Q: The target is a YqaJ viral recombinase domain-containing protein from Polyphaga.

Target sequence: MEVYSTGLWLEECGYIGASPDGFVAEDALIEVKCPYKYKSVSLEDALRNDKTYIIYKNEEGDTTVNTKHVYWDQIQGQLHITNKEKCFLVVWTPAECEIVEIPKYEEWEENMDLLKTFYLEKFIPYITNMKA

Starting binder: NNKFHRGNFFFNMFMRPIIEAGLSDDEVKDMLSEFVEEFVDSPEERKEIYDALDKGDFALALWLFLRSLIRQ

This is the structural model for those sequences.
């Protein structure tokens, strides 16, 4: 099995969408995704027919962010941890590219408290006791 | 190279302790399964997490669990 195709995709995505530190300007992150499942189809058609990815096309043809996708929460967490205001998400295929801006959702910050509590009260104690 | 490491702060927060503690794949699966049973009520969300665990994609399984935790 070659991770090869994902390797080329990862190398290509990393080069195109990244600064040395993964930051753009002073207020933004950049994240590049090269969805392998869409490599052989029109990106516009894929995003119109599949509403479950991080981005999709609504009925008016506008690119919309799916806030139920795990990538959205990952991006929000990164924005709050790095204290950046937005992320430019680039969804890239060899033939097409979609770029969306995902702003920091201020109310997502309360999830940091929840995650810290789980980390300290359940996660770390479990790992510590598992080795007992 | 560095952008993947920096862009995965959630990954580093939770995955690093697992790696540093030297947990085996079975130990990670047991841990996440116990957390799923304790904290996740949605059958659909449980299925997503268990499917990721069955594929051995522990990073995805962890992220799906955390999403369920913060969105309850």
């Amino acid at each position: 099995m070659e991770v090869y195709s994902t390797g080329l995709w990862l190398e290509e995505c990393g080069y195109i969408g990244a600064s040395p530190d993964g930051f753009v300007a002073e207020d933004a992150l950049i994240e590049v995704k090269c969805p392998y499942k869409y490599k052989s189809v029109s990106l516009e058609d894929a995003l119109r027919n599949d509403k479950t990815y991080i981005i999709y096309k609504n009925e008016e043809g506008d690119t919309t962010v799916n806030t139920k996708h795990v990538y959205w929460d990952q991006i929000q967490g990164q924005l709050h941890i790095t204290n950046k205001e937005k992320c430019f998400l680039v969804v890239w295929t060899p033939a097409e590219c979609e770029i969306v801006e995902i702003p920091k959702y201020e109310e997502w910050e309360e999830n940091m408290d929840l995650l810290k509590t789980f980390y300290l009260e359940k996660f770390i104690p479990y790992i510590t006791n598992m080795k007992a | 190279n560095n952008k993947f490491h920096r862009g995965n702060f959630f990954f580093n927060m939770f995955m690093r302790p697992i790696i540093e503690a030297g947990l085996s794949d079975d130990e990670v699966k047991d841990m996440l399964s116990e957390f799923v049973e304790e904290f996740v009520d949605s059958p659909e969300e449980r299925k997503e997490i268990y499917d990721a665990l069955d594929k051995g994609d522990f990073a995805l399984a962890l992220w799906l669990f955390l999403r369920s935790l913060i969105r309850q």

A: All structures and outcomes here are computed predictions, not measurements, and real binding may differ.

Q: What do Leu23Gln and Leu69Met do to the binder?

A: Predicted binding is weaker, so the start remains the working design. In a binder loop, Leu23 lies against the target's Ile127, Met130 and Lys131, whereas glutamine keeps only Met130. Met69 in helix 4 retains target Phe118 and adds Leu114. A polar amide probably suits the greasy patch by the loop less well, though the two mutations are not separated.

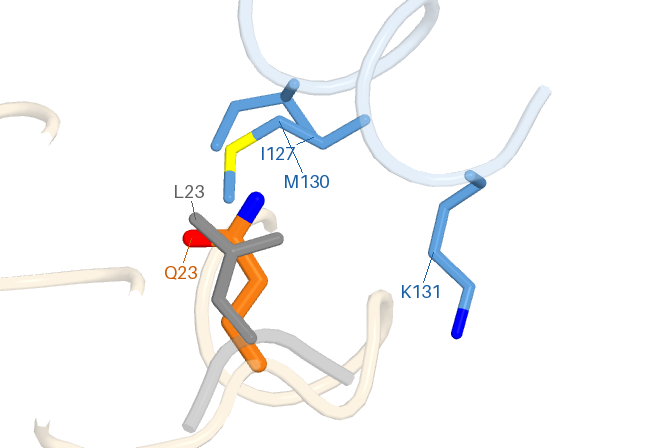
Leu23Gln beside target Ile127, Met130 and Lys131, with the old side chain gray, the new one orange and target residues blue. Here and below, any dashes link polar atoms that lie close in one sampled model; the text follows the consensus of the predictions, so the two can differ.

Q: What about Leu23Phe with Phe39Tyr?

A: The pair is predicted to be tolerated, but brings no gain and is not kept. Phe23 reaches the same target residues as leucine, consistent with a preference for hydrophobic side chains there. In helix 2, Tyr39 preserves the ring's contacts with target Phe118 and Lys122.

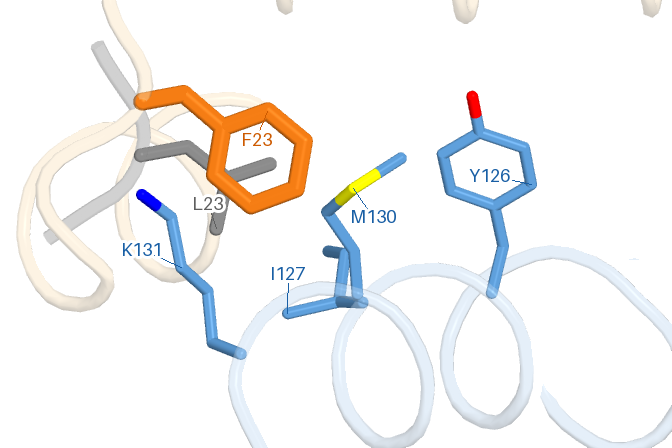
Leu23Phe with target Tyr126, Ile127, Met130 and Lys131.

Q: And Glu27Asn with Leu66Val?

A: Predicted binding is about the same, and the working design stands. Asn27 in helix 2 stays against target Met130 but lacks the charge for glutamate's salt bridge to Lys131. In helix 4, the shorter Val66 loses target Phe118 and only grazes Leu115. The binder shifts and makes new contacts elsewhere, which may compensate.

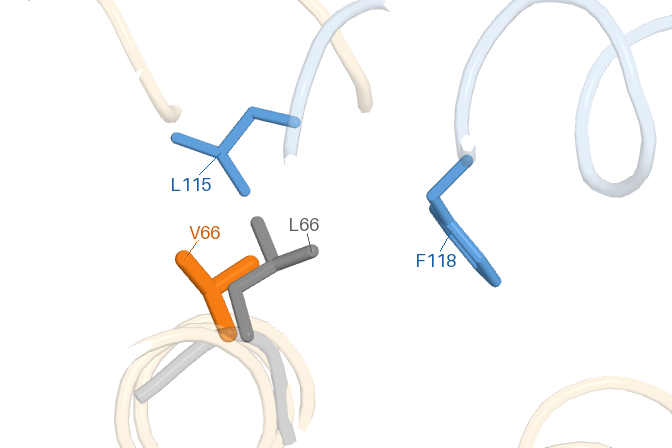
Leu66Val with target Leu115 and Phe118.

Q: How do Leu69Met and Ile70Ala fare?

A: This variant is a far poorer predicted binder and is dropped. Ile70 in helix 4 normally nestles among the target's Asp73, Trp108, Asn111, Leu114 and Leu115, while Leu69 meets target Phe118. Alanine is probably too small to fill the isoleucine's place, but the variant cannot be placed reliably on the target, so its contacts are unknown.

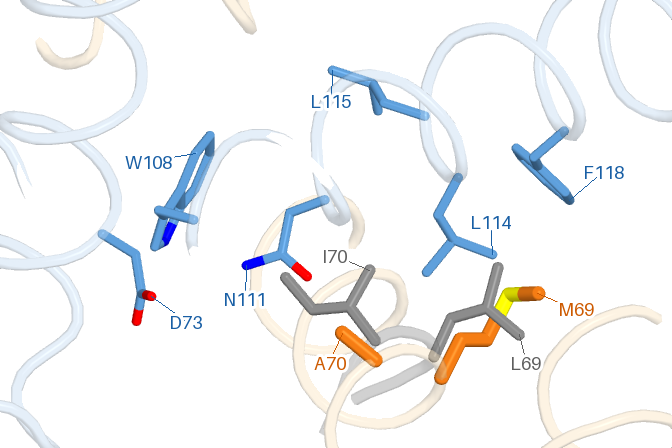
Ile70Ala and Leu69Met with target Asp73, Trp108, Asn111, Leu114, Leu115 and Phe118.

Q: What happens with Phe14Trp and Phe65Leu?

A: Predicted binding hardly changes, and neither is carried forward. Trp14 in helix 1 meets the same aromatic cluster as phenylalanine, the target's Phe118, Tyr119 and Phe123. Leu65 in helix 4 largely gives up target Phe118, while binder Leu62 gains a contact with target Phe123, perhaps offsetting that loss.

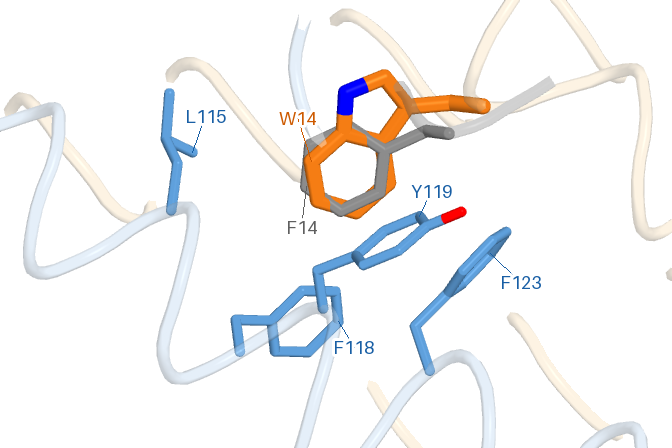
Phe14Trp with target Leu115, Phe118, Tyr119 and Phe123.

Q: What comes of Gly7Tyr and Glu38Tyr?

A: They are predicted to be tolerated, without displacing the working design. The backbone hydrogen bond between loop residue Gly7 and target Gln78 disappears, and Tyr7 finds no lasting partner. Tyr38 in helix 2 trades a salt bridge with target Lys122 for a faint touch. Neither polar link seems essential, although added contacts from binder Phe9 may mask a cost.

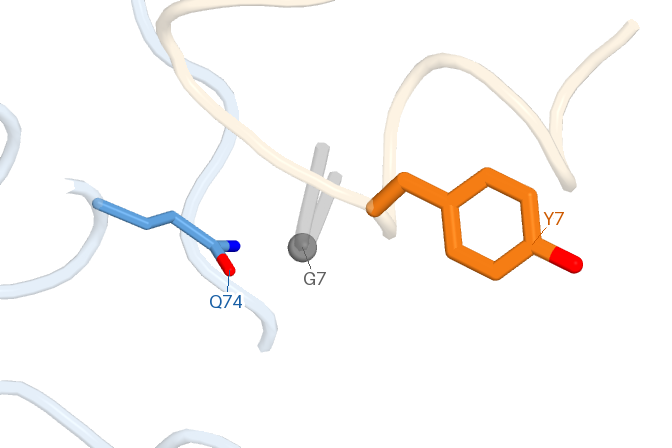
Gly7Tyr near target Gln74, with the old binder laid onto the new pose.

Q: How about Met13Arg and Glu38Lys?

A: The result is a comparable predicted binder and is set aside. Arg13 in helix 1 keeps methionine's contact with target Tyr119, adds Tyr15 and Ile16, and hydrogen bonds to the target backbone at Gly14. Lys38 loses the bridge to target Lys122, as expected for like charges. The effects may cancel, or both may be small.

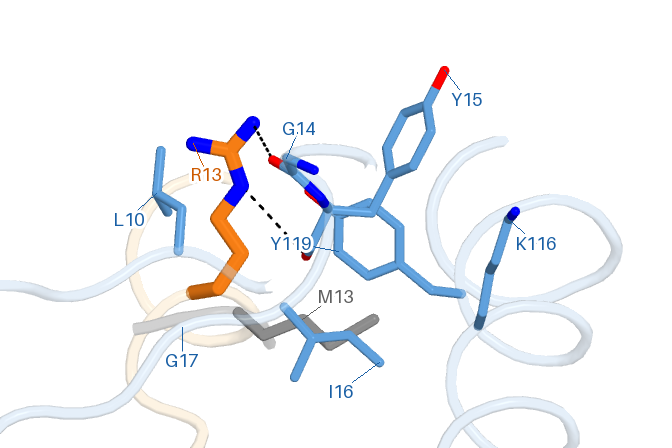
Met13Arg with target residues including Gly14, Tyr15, Ile16 and Tyr119.

Q: And Leu69Phe with Arg71Glu?

A: Predicted binding stays level, so the working design is unchanged. Phe69 holds target Phe118 and adds Leu114. Near the end of helix 4, Glu71 forfeits arginine's salt bridge to target Asp73 and its hydrogen bond to the Thr67 backbone. The larger ring, or a new hydrogen bond from binder Asn8 to target Gln74, might make up the difference.

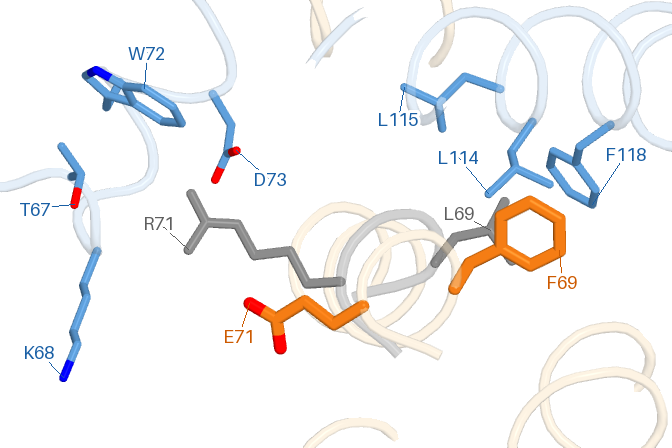
Leu69Phe and Arg71Glu with target residues including Thr67, Asp73, Leu114 and Phe118.

Q: What do Lys3Asp and Glu34Gln do?

A: They are predicted to be neutral and are not adopted. Binder position 3, in a loop, has no stable hold on the target with either charge. Gln34 in helix 2 rests against target Tyr126 and hydrogen bonds to it as glutamate does, suggesting that this contact needs no charge.

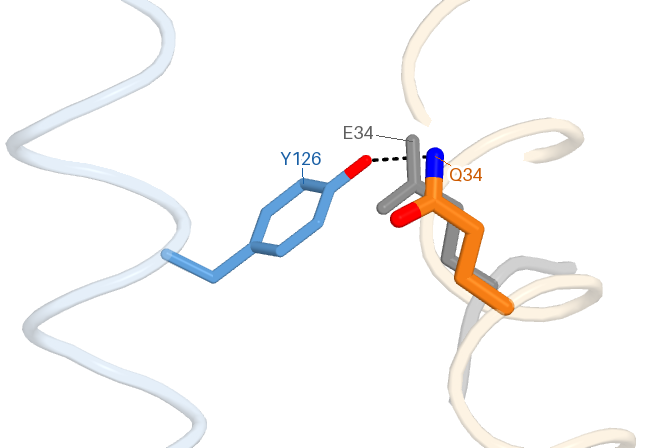
Glu34Gln with target Tyr126.

Q: What about Lys3Tyr and Gly22Tyr?

A: There is little change in predicted binding, and neither stays. Tyr3 just brushes target Tyr71, while Tyr22, also in a loop, leans on target Lys131, which glycine scarcely reaches. The binder shifts, and its Phe14 loses target Phe118 and Phe123 as its Met15 picks up Tyr119 and Phe123, apparently an even exchange.

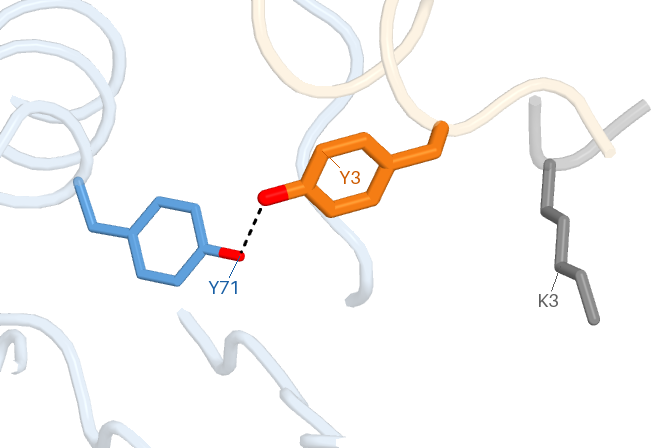
Lys3Tyr near target Tyr71, with the old binder laid onto the new pose.

Q: How does Ala21Ile with Phe65Met turn out?

A: It is predicted to be tolerated, leaving the working design in place. Ile21 in helix 1 makes fuller contact with target Ile127 than alanine does, and Met65 keeps target Phe118. Together with the leucine variant, this suggests binder position 65 does not need a ring.

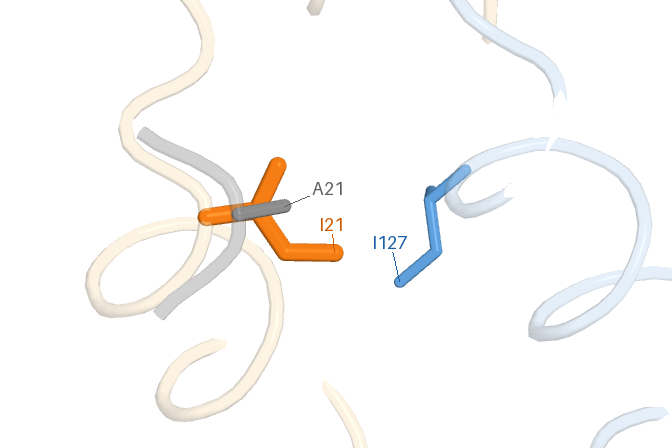
Ala21Ile with target Ile127.

Q: And Glu34Asp with Arg67His?

A: Predicted binding is stronger, and this becomes the working design. The shorter Asp34 preserves both the contact and the hydrogen bond with target Tyr126. In helix 4, Arg67 touches target Asp73 and hydrogen bonds to the Lys68 backbone; His67 instead hydrogen bonds to Asp73 and sits against both it and Val70. A compact polar ring may suit that partly acidic, partly hydrophobic spot, but the binder also shifts, and neither mutation can be credited alone.

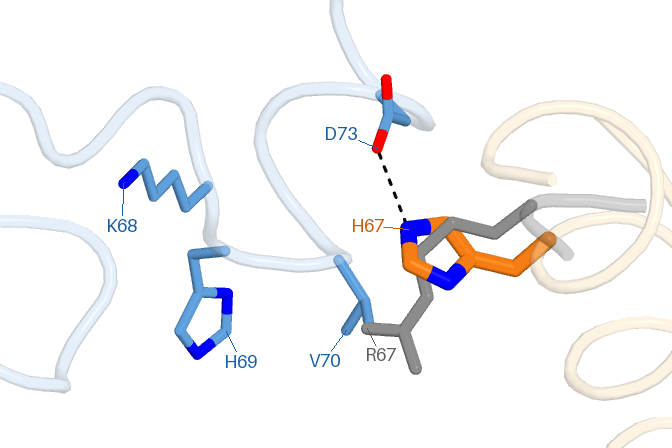
Arg67His with target Lys68, His69, Val70 and Asp73.

Q: What happens with Asn2Glu and Asn8Tyr?

A: Predicted binding roughly matches the new working design, so they are left out. Glu2 loses asparagine's glancing contact with target Lys33, and binder position 8 has no persistent partner before or after. Although the binder shifts, these loop side chains appear to contribute little.

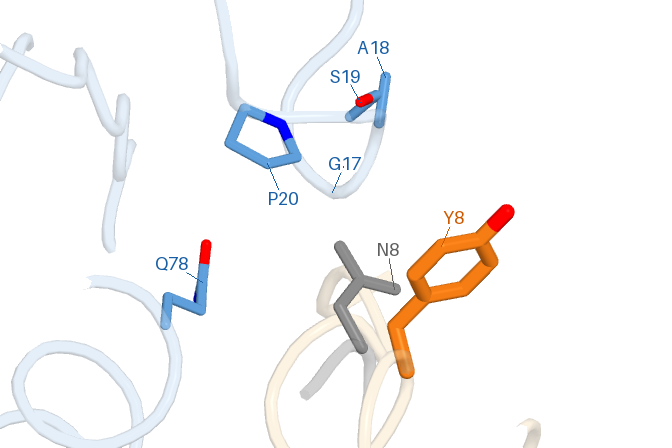
Asn8Tyr with target Gly17, Ala18, Ser19, Pro20 and Gln78.

Q: How about Phe39Tyr with Ile70Ala?

A: The pair is predicted to be severely damaging and is discarded. Tyr39 still meets target Phe118 and Lys122, but Ala70 retains only target Asn111, losing Asp73, Trp108 and Leu115 as the binder shifts. Both variants carrying Ile70Ala fare very badly, whereas Phe39Tyr is tolerated alongside Leu23Phe, so lost hydrophobic bulk at position 70 is the likely cause.

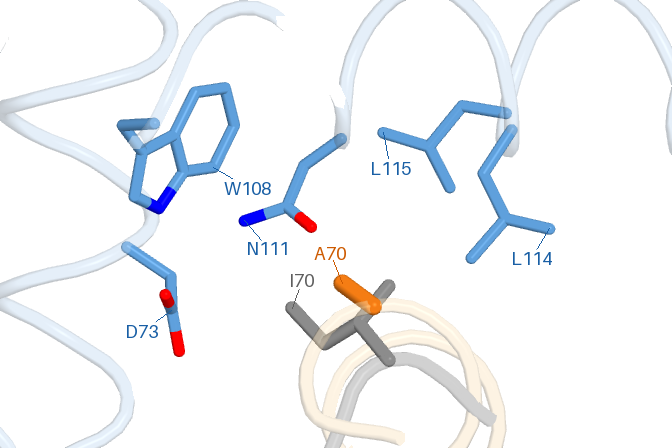
Ile70Ala with target Asp73, Trp108, Asn111, Leu114 and Leu115.

Q: And Phe39Tyr with Trp63Thr?

A: This is predicted to be advantageous, and both join the working design. Tyr39 keeps target Phe118 but leaves Lys122, which also loses its salt bridge to binder Glu38. Thr63 in helix 4 only skims target Val70 and Gln74, where tryptophan makes full contact. These losses do not explain the gain. Removing the bulky ring may let the binder resettle, since its Phe9 gains contact with target Gln74 and Met112 and a backbone hydrogen bond to Gln74, but neither mutation is tested alone.

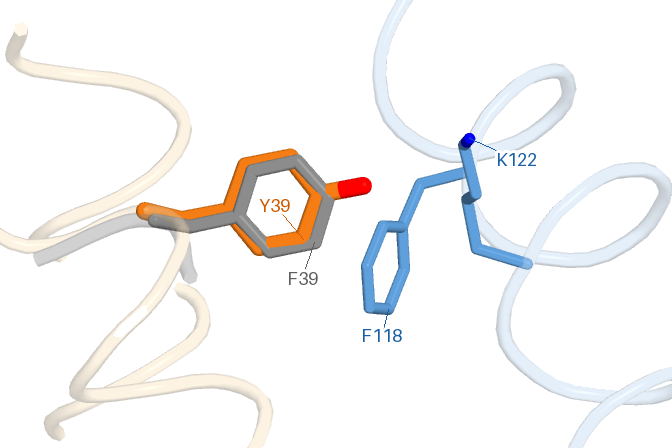
Phe39Tyr with target Phe118 and Lys122.

Q: What do Phe14Trp and Phe35Ile do?

A: They make a poorer predicted binder and are not kept. Trp14 holds the target's aromatic cluster but loses Leu115. In helix 2, Phe35 spans target Phe118, Lys122, Phe123 and Tyr126, whereas isoleucine reaches only Tyr126. Since Phe14Trp is tolerated in an earlier pairing, the missing ring at position 35 is the likelier cause, though the working design has changed since then.

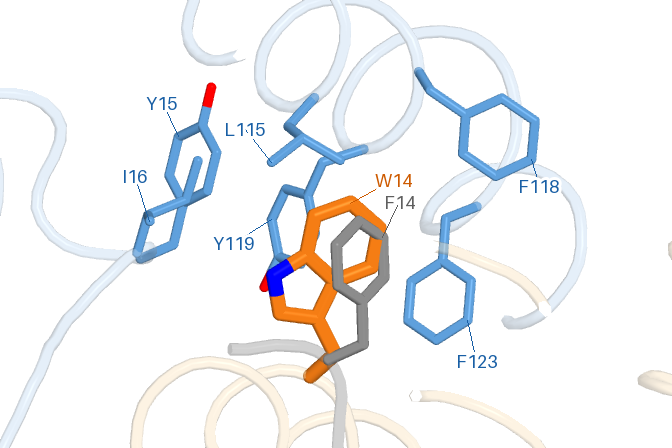
Phe14Trp with target Tyr15, Ile16, Leu115, Phe118, Tyr119 and Phe123.

Q: Which design is best overall?

A: The one carrying Glu34Asp, Phe39Tyr, Trp63Thr and Arg67His, whose predicted binding is far stronger than the start's, with a confidently modelled interface.

Final binder: NNKFHRGNFFFNMFMRPIIEAGLSDDEVKDMLSDFVEEYVDSPEERKEIYDALDKGDFALALTLFLHSLIRQ

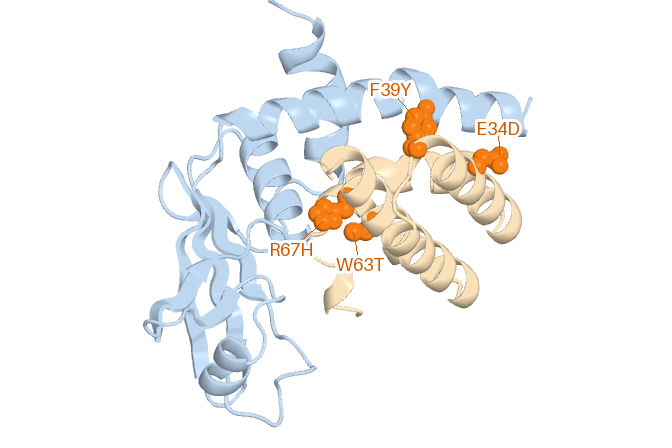
The final complex, with the target pale blue, the binder pale orange and side chains that differ from the start as orange spheres.

Q: What does this target want from a binder?

A: The predictions favor hydrophobic coverage of the target's helical surface from Trp108 to Met130. On the binder, that means a bulky aliphatic residue like Ile70 against target Trp108 and Leu115, rings at positions 14, 35 and 39 around target Phe118, and leucine or phenylalanine at 23 beside target Ile127 and Met130. Binder Phe9 also makes broad contact, though it is never varied.

Among polar residues, the favored design has a hydrogen bonding side chain at 34 for target Tyr126, histidine at 67 for target Asp73, and the small threonine at 63, each introduced as part of a pair. The salt bridges from binder positions 27, 38 and 71 each look dispensable, and changes in the opening loop offer little. The mutations to avoid, judging from paired variants, are alanine at 70 and, less certainly, a polar residue at 23 or loss of the ring at 35.